# Design review: a 76-residue minibinder against HpaR

## The starting design and how it sits

The target is HpaR, the homoprotocatechuate degradation operon regulator from Alphaproteobacteria.

Target sequence: MTDESSPLRQTRRSLPIALLRARETVMGPIRDMLASSGVNEQKWRILRVLQEQGPLELSQVASEACLLLSSLTRMVRPMEDEGLIVRSTPPEDRRKTVVAITAAGERLVRAHSGQSQAIFEQIELQFGAERLEQLLDLLQDLQSLDLRGPPHVGTQTGPGIGPSPA

Starting binder sequence: GPLPRLSQREAFDATMAAVENADEEAGRRLAAHLKQQYARLADDPDSDMDEQDYGFMIMILENFVAEEAERRRRQQ

Modelled complex:
């Protein structure tokens, strides 16, 4: 038995490293696509969300674009200065900031829509459409884990998900 | 002077190299490098890495370094 129980081999099969590798595989081509336009991946994600869903509150944009709210807050003023988005404060709630895409932001997204679509079509073709749907389901299940609470002690039966607080 | 800024691709490649080669010292140096670079993030809105990117990669490197250090202690 040479090194079968080595932590290095277990680390190579670790979930965080696997997620990092997968993310780079999927997002690398997107970043290459964006290299000539002066828009980074984070700005692209924000614009895509706003184009698809319309105006949203900052916290909703952060959630949908998978950005920390602090990161989004730092990016909003420069993006507005570039003319890609606009901000407003609803009269009924001054604590809210609503963000909407501009015509310039929409043009930027449309300029890359064909290439973006081609990238995701290649992923689907090479990986398999059914396999991709299965992966997406597993990733969604993974997001439902309760890892920040106390460990469960064996009082629960059934499907293995904890009760959802109401 | 300050260390050169690593792009996301460069940081990713260096992270994978440290992990794949079991190079504890490279992992430690890279984690410190990325933390230094992260401290300047607020002044670079066009960075190709955000707070989540830095946090994720630094966490991976620090966990890797801790596991290598523990393996080394067990062998003594």
């Amino acid at each position: 038995m040479t090194d079968e129980s080595s932590p290095l081999r277990q680390t190579r099969r670790s979930l965080p490293i696997a997620l990092l590798r997968a993310r780079e595989t999927v997002m690398g081509p997107i970043r290459d696509m964006l290299a000539s336009s002066g828009v980074n991946e984070q700005k692209w994600r924000i614009l895509r969300v706003l184009q698809e869903q319309g105006p949203l509150e900052l916290s909703q944009v952060a959630s949908e674009a998978c950005l920390l709210l602090s990161s989004l807050t730092r990016m909003v003023r420069p993006m507005e200065d570039e003319g890609l988005i606009v901000r407003s404060t609803p009269p009924e709630d001054r604590r809210k900031t609503v963000v909407a895409i501009t015509a310039a932001g929409e043009r930027l997204v449309r300029a890359h829509s064909g290439q973006s679509q081609a990238i995701f079509e290649q992923i689907e073709l090479q990986f398999g459409a059914e396999r991709l749907e299965q992966l997406l389901d597993l990733l969604q299940d993974l997001q439902s884990l309760d890892l920040r609470g106390p460990p469960h002690v064996g009082t629960q039966t059934g499907p293995g998900i904890g009760p959802s607080p109401a | 002077g300050p260390l050169p800024r690593l792009s996301q691709r460069e940081a990713f490649d260096a992270t994978m190299a440290a992990v794949e080669n079991a190079d504890e010292e490279a992992g430690r140096r890279l984690a410190a490098h990325l933390k230094q670079q992260y401290a300047r993030l607020a002044d670079d809105p066009d960075s190709d890495m955000d707070e989540q990117d830095y946090g994720f990669m630094i966490m991976i490197l620090e966990n890797f370094v801790a596991e290598e250090a523990e393996r080394r202690r067990r062998q003594q």

Every structure and every outcome below is computed; nothing here has been measured.

The binder meets the target mainly through its first and third helices and the loop before the third. Binder Phe12, Met16, Phe56 and Ile60 cover a greasy patch built around target Pro16, Ile17 and Leu20. Polar contacts surround it: binder Gln8 with target Arg31, binder Glu20 with target Arg21, and binder Asp53 with target Arg23 and Gln42. In the loop, binder Pro45 rests on target Pro78, Asp46 pairs with target Lys43, and the backbone of Ser47 hydrogen-bonds to target Asn40.

## Trial 1: M57R

M57R, on helix 3, is predicted to be an improvement, so it joins the baseline. Met57 makes only slight contact with target Leu20. Arg57 instead sits close to target Arg23, a pairing of like charges that should be unfavorable. The contacts therefore don't explain the predicted gain.

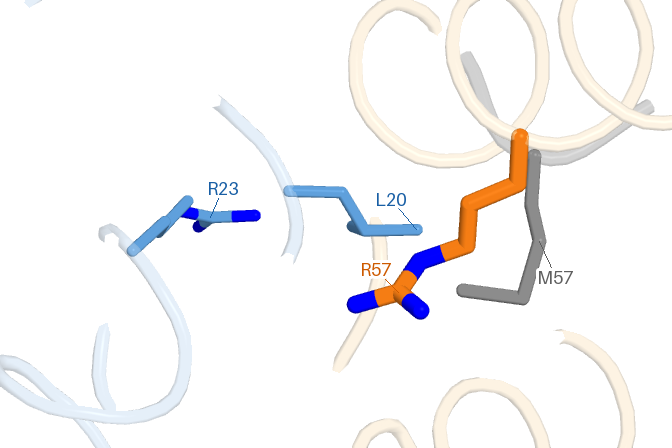
M57R in close-up with target Leu20 and Arg23; the old side chain is gray, the new one orange and the target's residues blue. These views use one predicted model apiece and draw its polar contacts as dashes; the description keeps to bonds found in a majority of the models.

## Trial 2: A18I/R57F

For the binder in complex with the target, the A18I/R57F variant is predicted to be an affinity-reducing change, and the baseline stands. Position 18, on helix 1, has no steady target contact with either residue. On helix 3, Phe57 lies against target Leu20 and removes the positive charge near target Arg23. That looks favorable on paper, so the contacts leave the result unexplained, and the pair can't be separated.

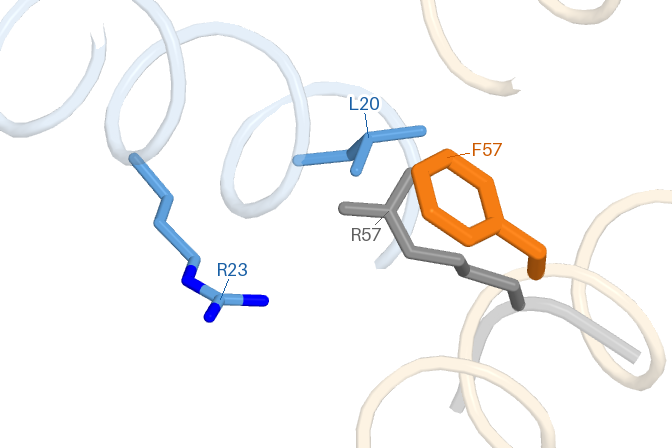
R57F in close-up, with target Leu20 and Arg23.

## Trial 3: L41M/E67A

In the L41M/E67A variant, the binder's hold on the target is predicted to be unchanged, and the baseline stays. On helix 2, Leu41 packs against target Arg74, while Met41 only grazes it. On helix 3, Glu67 brushes target Thr11 and Ala67 loses that touch. Binder Arg74 gains a salt bridge with target Glu4, which may offset these small losses.

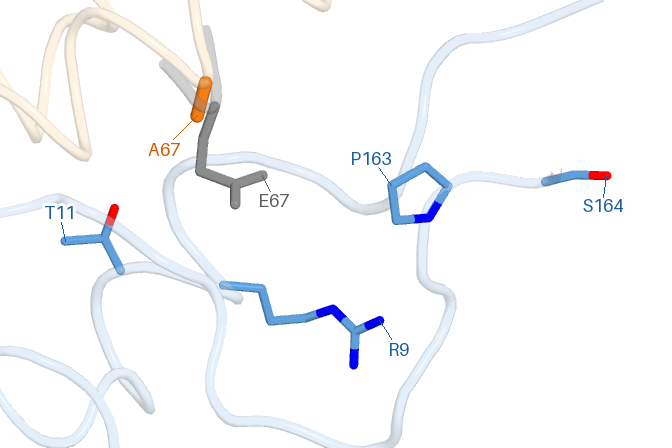
E67A in close-up, with target Arg9, Thr11, Pro163 and Ser164.

## Trial 4: F12A/R71Y

The F12A/R71Y substitution is predicted to reduce affinity for the target by a large margin, and it is dropped. Phe12, on helix 1, packs against target Leu20, Arg21 and Glu24; Arg71, near the end of helix 3, makes slight contact with target Ser5. The variant's placement is too uncertain to read new contacts. Alanine's small side chain probably can't fill the space of a phenylalanine, though R71Y may share the blame.

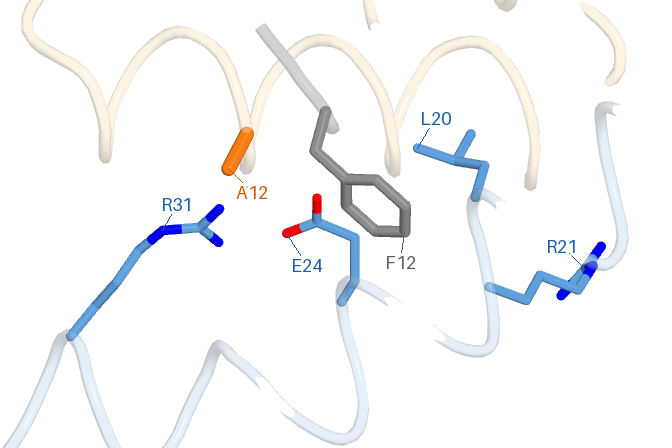
F12A in close-up, with target Leu20, Arg21, Glu24 and Arg31.

## Trial 5: T15I/D43N

T15I/D43N is predicted to improve binding, and both edits enter the baseline. On helix 1, Thr15 scarcely meets target Leu20, whereas Ile15 packs against it. A larger, greasier side chain plausibly suits that leucine better. Position 43, in the loop, has no steady target contact before or after, so its share of the predicted gain is unknown.

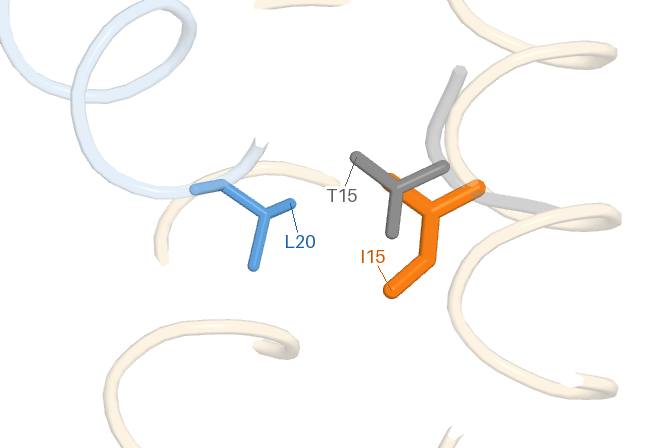
T15I in close-up, with target Leu20.

## Trial 6: Q8W/E68Y

Q8W/E68Y is predicted to be a setback, and a large one; the baseline stands. Gln8, on helix 1, lies against target Arg31, and Glu68, on helix 3, lightly touches target Thr11. The new arrangement is not predicted reliably enough to list contacts. Tryptophan is much bulkier than glutamine and may not fit beside the arginine, but the two edits aren't separated.

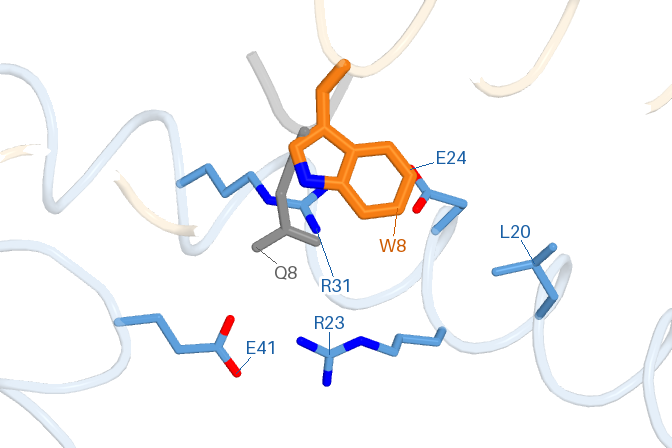
Q8W in close-up, with target Leu20, Arg23, Glu24, Arg31 and Glu41.

## Trial 7: R57A

For the binder in complex with the target, the R57A variant is predicted to be a strongly affinity-reducing change, and it is not kept. In the current baseline, Arg57 packs against target Leu20 while staying near target Arg23. Ala57 has no steady contact, and the whole binder shifts. The short side chain probably gives up the cover over Leu20. As a lone edit, this one isolates the position.

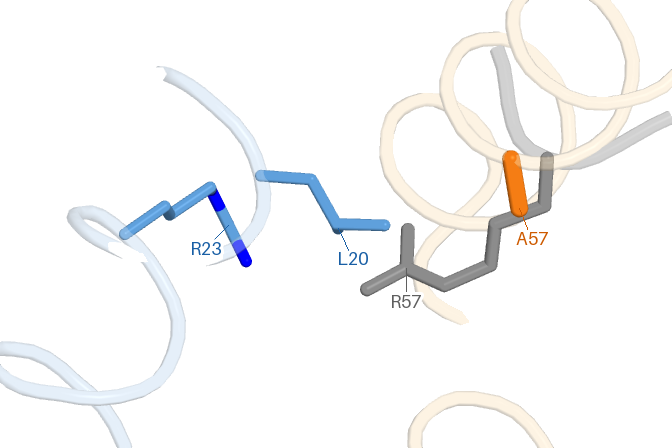
R57A in close-up, with target Leu20 and Arg23.

## Trial 8: R57M

In the R57M variant, the binder's hold on the target is predicted to be unchanged, and Arg57 stays in the baseline. Met57 also packs against target Leu20, without the like charge near target Arg23. Elsewhere, binder Glu51 loses its hydrogen bond to target Ser70. Either long side chain seems able to cover the leucine, which may be why the swap costs little.

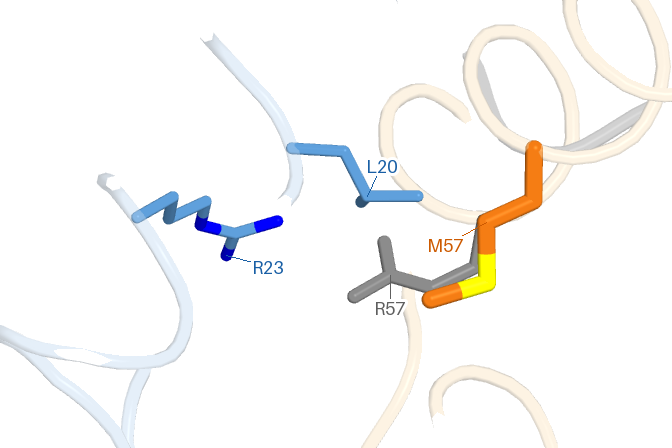
R57M in close-up, with target Leu20 and Arg23.

## Trial 9: D48E

The D48E substitution is predicted to reduce affinity for the target greatly, and it is rejected. Asp48, in the loop, makes light contact with target Asn40 and Gln42. Glu48 forms a salt bridge with target Lys43 but also comes near target Glu82, and the binder's pose moves. Repulsion between the two acids may offset the new pairing, though that alone hardly explains so large a drop.

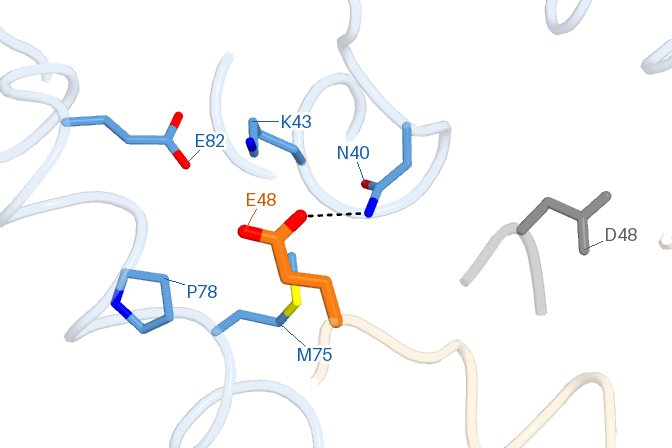
D48E in close-up, the old binder laid onto the new pose, with target Asn40, Lys43, Met75, Pro78 and Glu82.

## Trial 10: E20N/F56M

E20N/F56M is predicted to impair binding, and the baseline is unchanged. On helix 1, Glu20 forms salt bridges with target Arg12 and Arg21; Asn20 has no steady contact. On helix 3, Phe56 packs against target Pro16 and Leu20, while Met56 favors target Leu19 and Leu20. Binder Asp50 also loses its contact with target Gln42. Losing a negative charge beside two arginines is a plausible cost, but F56M may contribute.

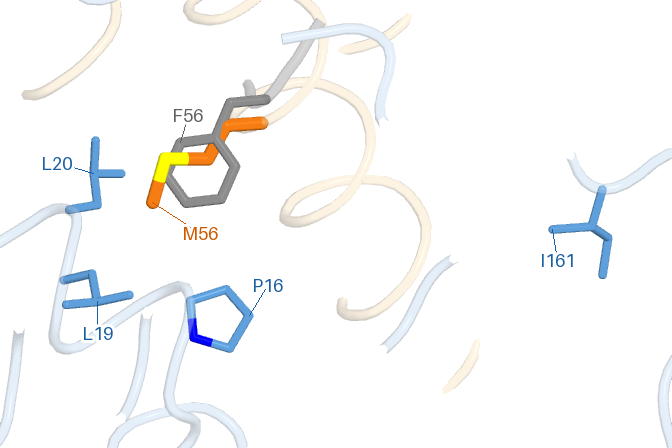
F56M in close-up, with target Pro16, Leu19, Leu20 and Ile161.

## Trial 11: V19A/R74N

V19A/R74N is predicted to be a setback, again a large one, and it is not carried forward. Val19, on helix 1, packs against target Thr11, which Ala19 hardly reaches. Binder position 74, near the end of helix 3, has no steady target contact with either residue. The smaller side chain at 19 may leave a gap, but the size of the drop is not accounted for.

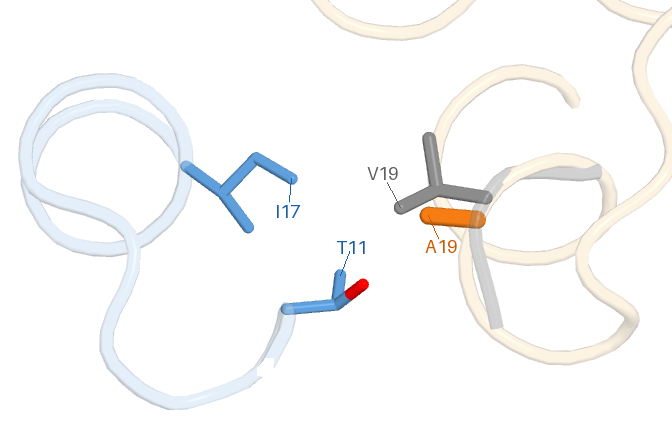
V19A in close-up, with target Thr11 and Ile17.

## Trial 12: Y54R/F56W

For the binder in complex with the target, the Y54R/F56W variant is predicted to be a strongly affinity-reducing change, so the baseline holds. Both positions are on helix 3. Tyr54 has no steady contact, but Arg54 comes near target Arg74. Phe56 packs against target Pro16 and Leu20, while Trp56 meets target Leu19, Leu20 and Arg23. The pose shifts, and binder Arg57 pairs with target Glu24 but nears target Arg31. Tryptophan's extra bulk and the new like-charge contact may both hurt.

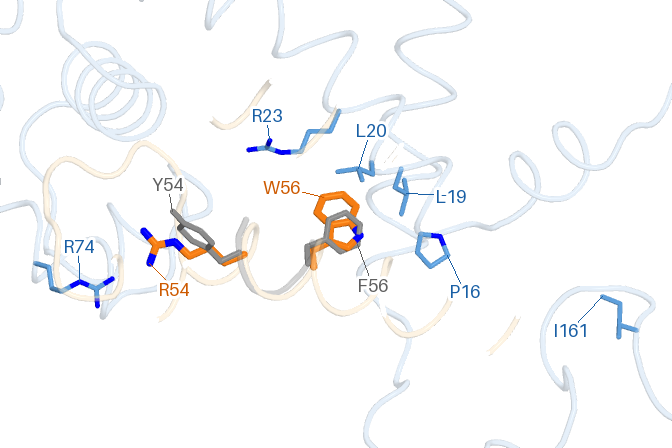
F56W and Y54R in close-up, with target Pro16, Leu19, Leu20, Arg23, Arg74 and Ile161.

## Trial 13: Y38K/D50N

In the Y38K/D50N variant, the binder's hold on the target is predicted to be stronger, and both edits join the baseline. Position 38, on helix 2, has no steady contact in either form; position 50, in the loop, packs against target Gln42 in both. The pose moves, however. Binder Gln8 gains a hydrogen bond to target Glu41, and the side chain of Gln52 trades the backbone of target Cys66 for that of Leu68. The added bond may help, but neither edit can be credited alone.

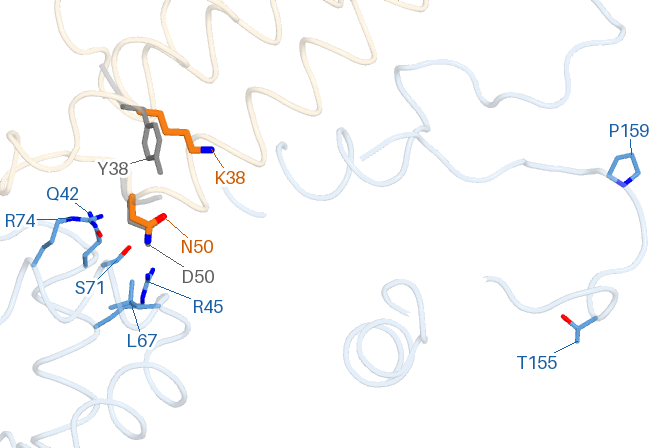
D50N and Y38K in close-up, with target Gln42, Arg45, Leu67, Ser71, Arg74, Thr155 and Pro159.

## Trial 14: S7D

The S7D substitution is predicted to enhance affinity for the target, and it becomes part of the baseline. Position 7, in the loop before helix 1, has no steady target contact as serine or aspartate. The changes appear elsewhere: binder Asn43 now packs against and hydrogen-bonds to target Arg74, and the backbone of Pro45 hydrogen-bonds to target Asn40. Any benefit is therefore presumably indirect, and the contacts don't show how it arises.

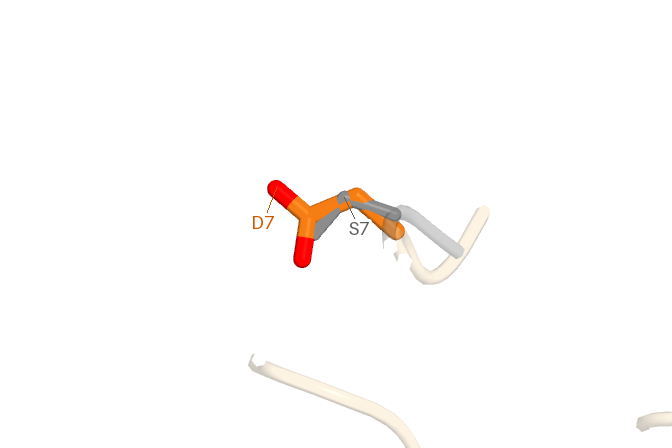
S7D in close-up, where no target residue is close enough to be drawn.

## Trial 15: F12L/F56Y

F12L/F56Y is predicted to impair binding, and the baseline remains. Leu12 still packs against target Leu20, Arg21 and Glu24. Tyr56 keeps target Pro16 and Leu20 and adds a hydrogen bond to the backbone of Pro16. Yet binder Ile15 no longer packs against target Leu20, and Asn43 lets go of target Arg74. Leucine's smaller, non-aromatic side chain may cover the patch less well, but the edits aren't separated.

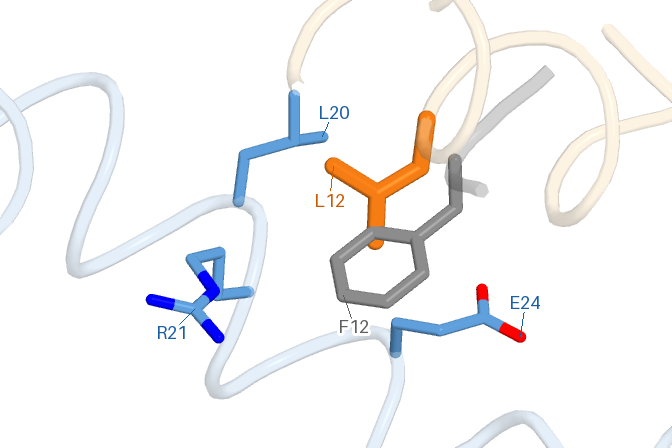
F12L in close-up, with target Leu20, Arg21 and Glu24.

## Trial 16: V19S/S47R

V19S/S47R is predicted to be a severe setback, and it is not adopted. Ser19 replaces valine's packing on target Thr11 with a hydrogen bond. In the loop, the backbone at position 47 keeps target Asn40 and adds Gln42, but the arginine side chain nears target Arg74. Binder Asn43 loses that same arginine, and Pro45 loses target Met75. Several hydrogen bonds appear elsewhere without rescuing the prediction. Like-charge repulsion near Arg74 is one plausible cost.

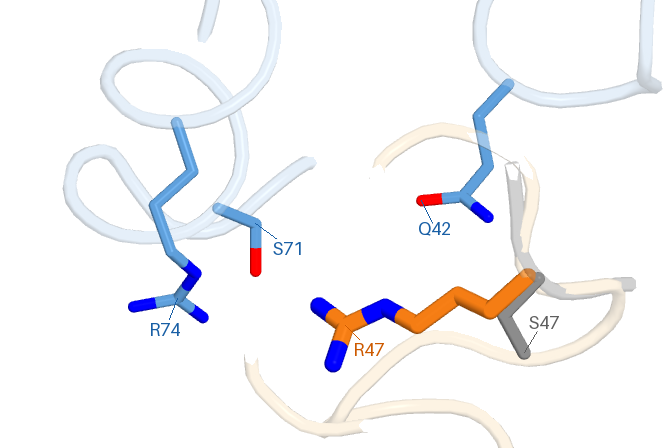
S47R in close-up, with target Gln42, Ser71 and Arg74.

## The overall best

The best design is the baseline set in trial 14, carrying S7D, T15I, Y38K, D43N, D50N and M57R. It is predicted to bind far better than the starting design.

Final binder sequence: GPLPRLDQREAFDAIMAAVENADEEAGRRLAAHLKQQKARLANDPDSDMNEQDYGFRIMILENFVAEEAERRRRQQ

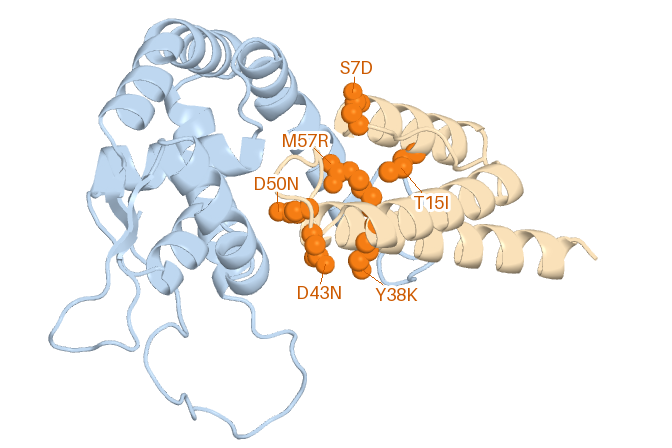
The whole final complex, with the target pale blue, the binder pale orange and the side chains that differ from the start shown as orange spheres.

## What this target wants from a binder

The predictions favor a greasy core over target Pro16, Ile17 and Leu20, supplied by binder Phe12, Ile15, Met16, Phe56 and Ile60. Phenylalanine is the safest choice at 12 and 56: every replacement tried there came with a predicted loss, though always alongside another edit. Isoleucine at 15 looks useful, with the same caveat. Position 57 needs a long side chain that covers target Leu20; arginine and methionine come out level in the later baseline, and alanine alone is predicted to be costly.

Around that core, charge should complement the target. Glu20 suits target Arg21, Asp53 suits target Arg23, and Asp46 suits target Lys43. Gln8 is worth keeping for target Arg31 and Glu41, and Val19 for target Thr11, although the evidence at 8, 19 and 20 comes from paired edits.

The loop calls for restraint. Asp48 should stay, since lengthening it by itself is predicted to be very costly. Asn43 can engage target Arg74, and Ser47 is probably best left small and neutral, though its only test was a paired one. The predictions also advise against placing positive charge near target Arg74, further acids near target Glu82, or extra bulk at positions 8 and 56. Finally, edits at 7 and 38 accompany predicted gains without touching the target, so contacts alone are an incomplete guide.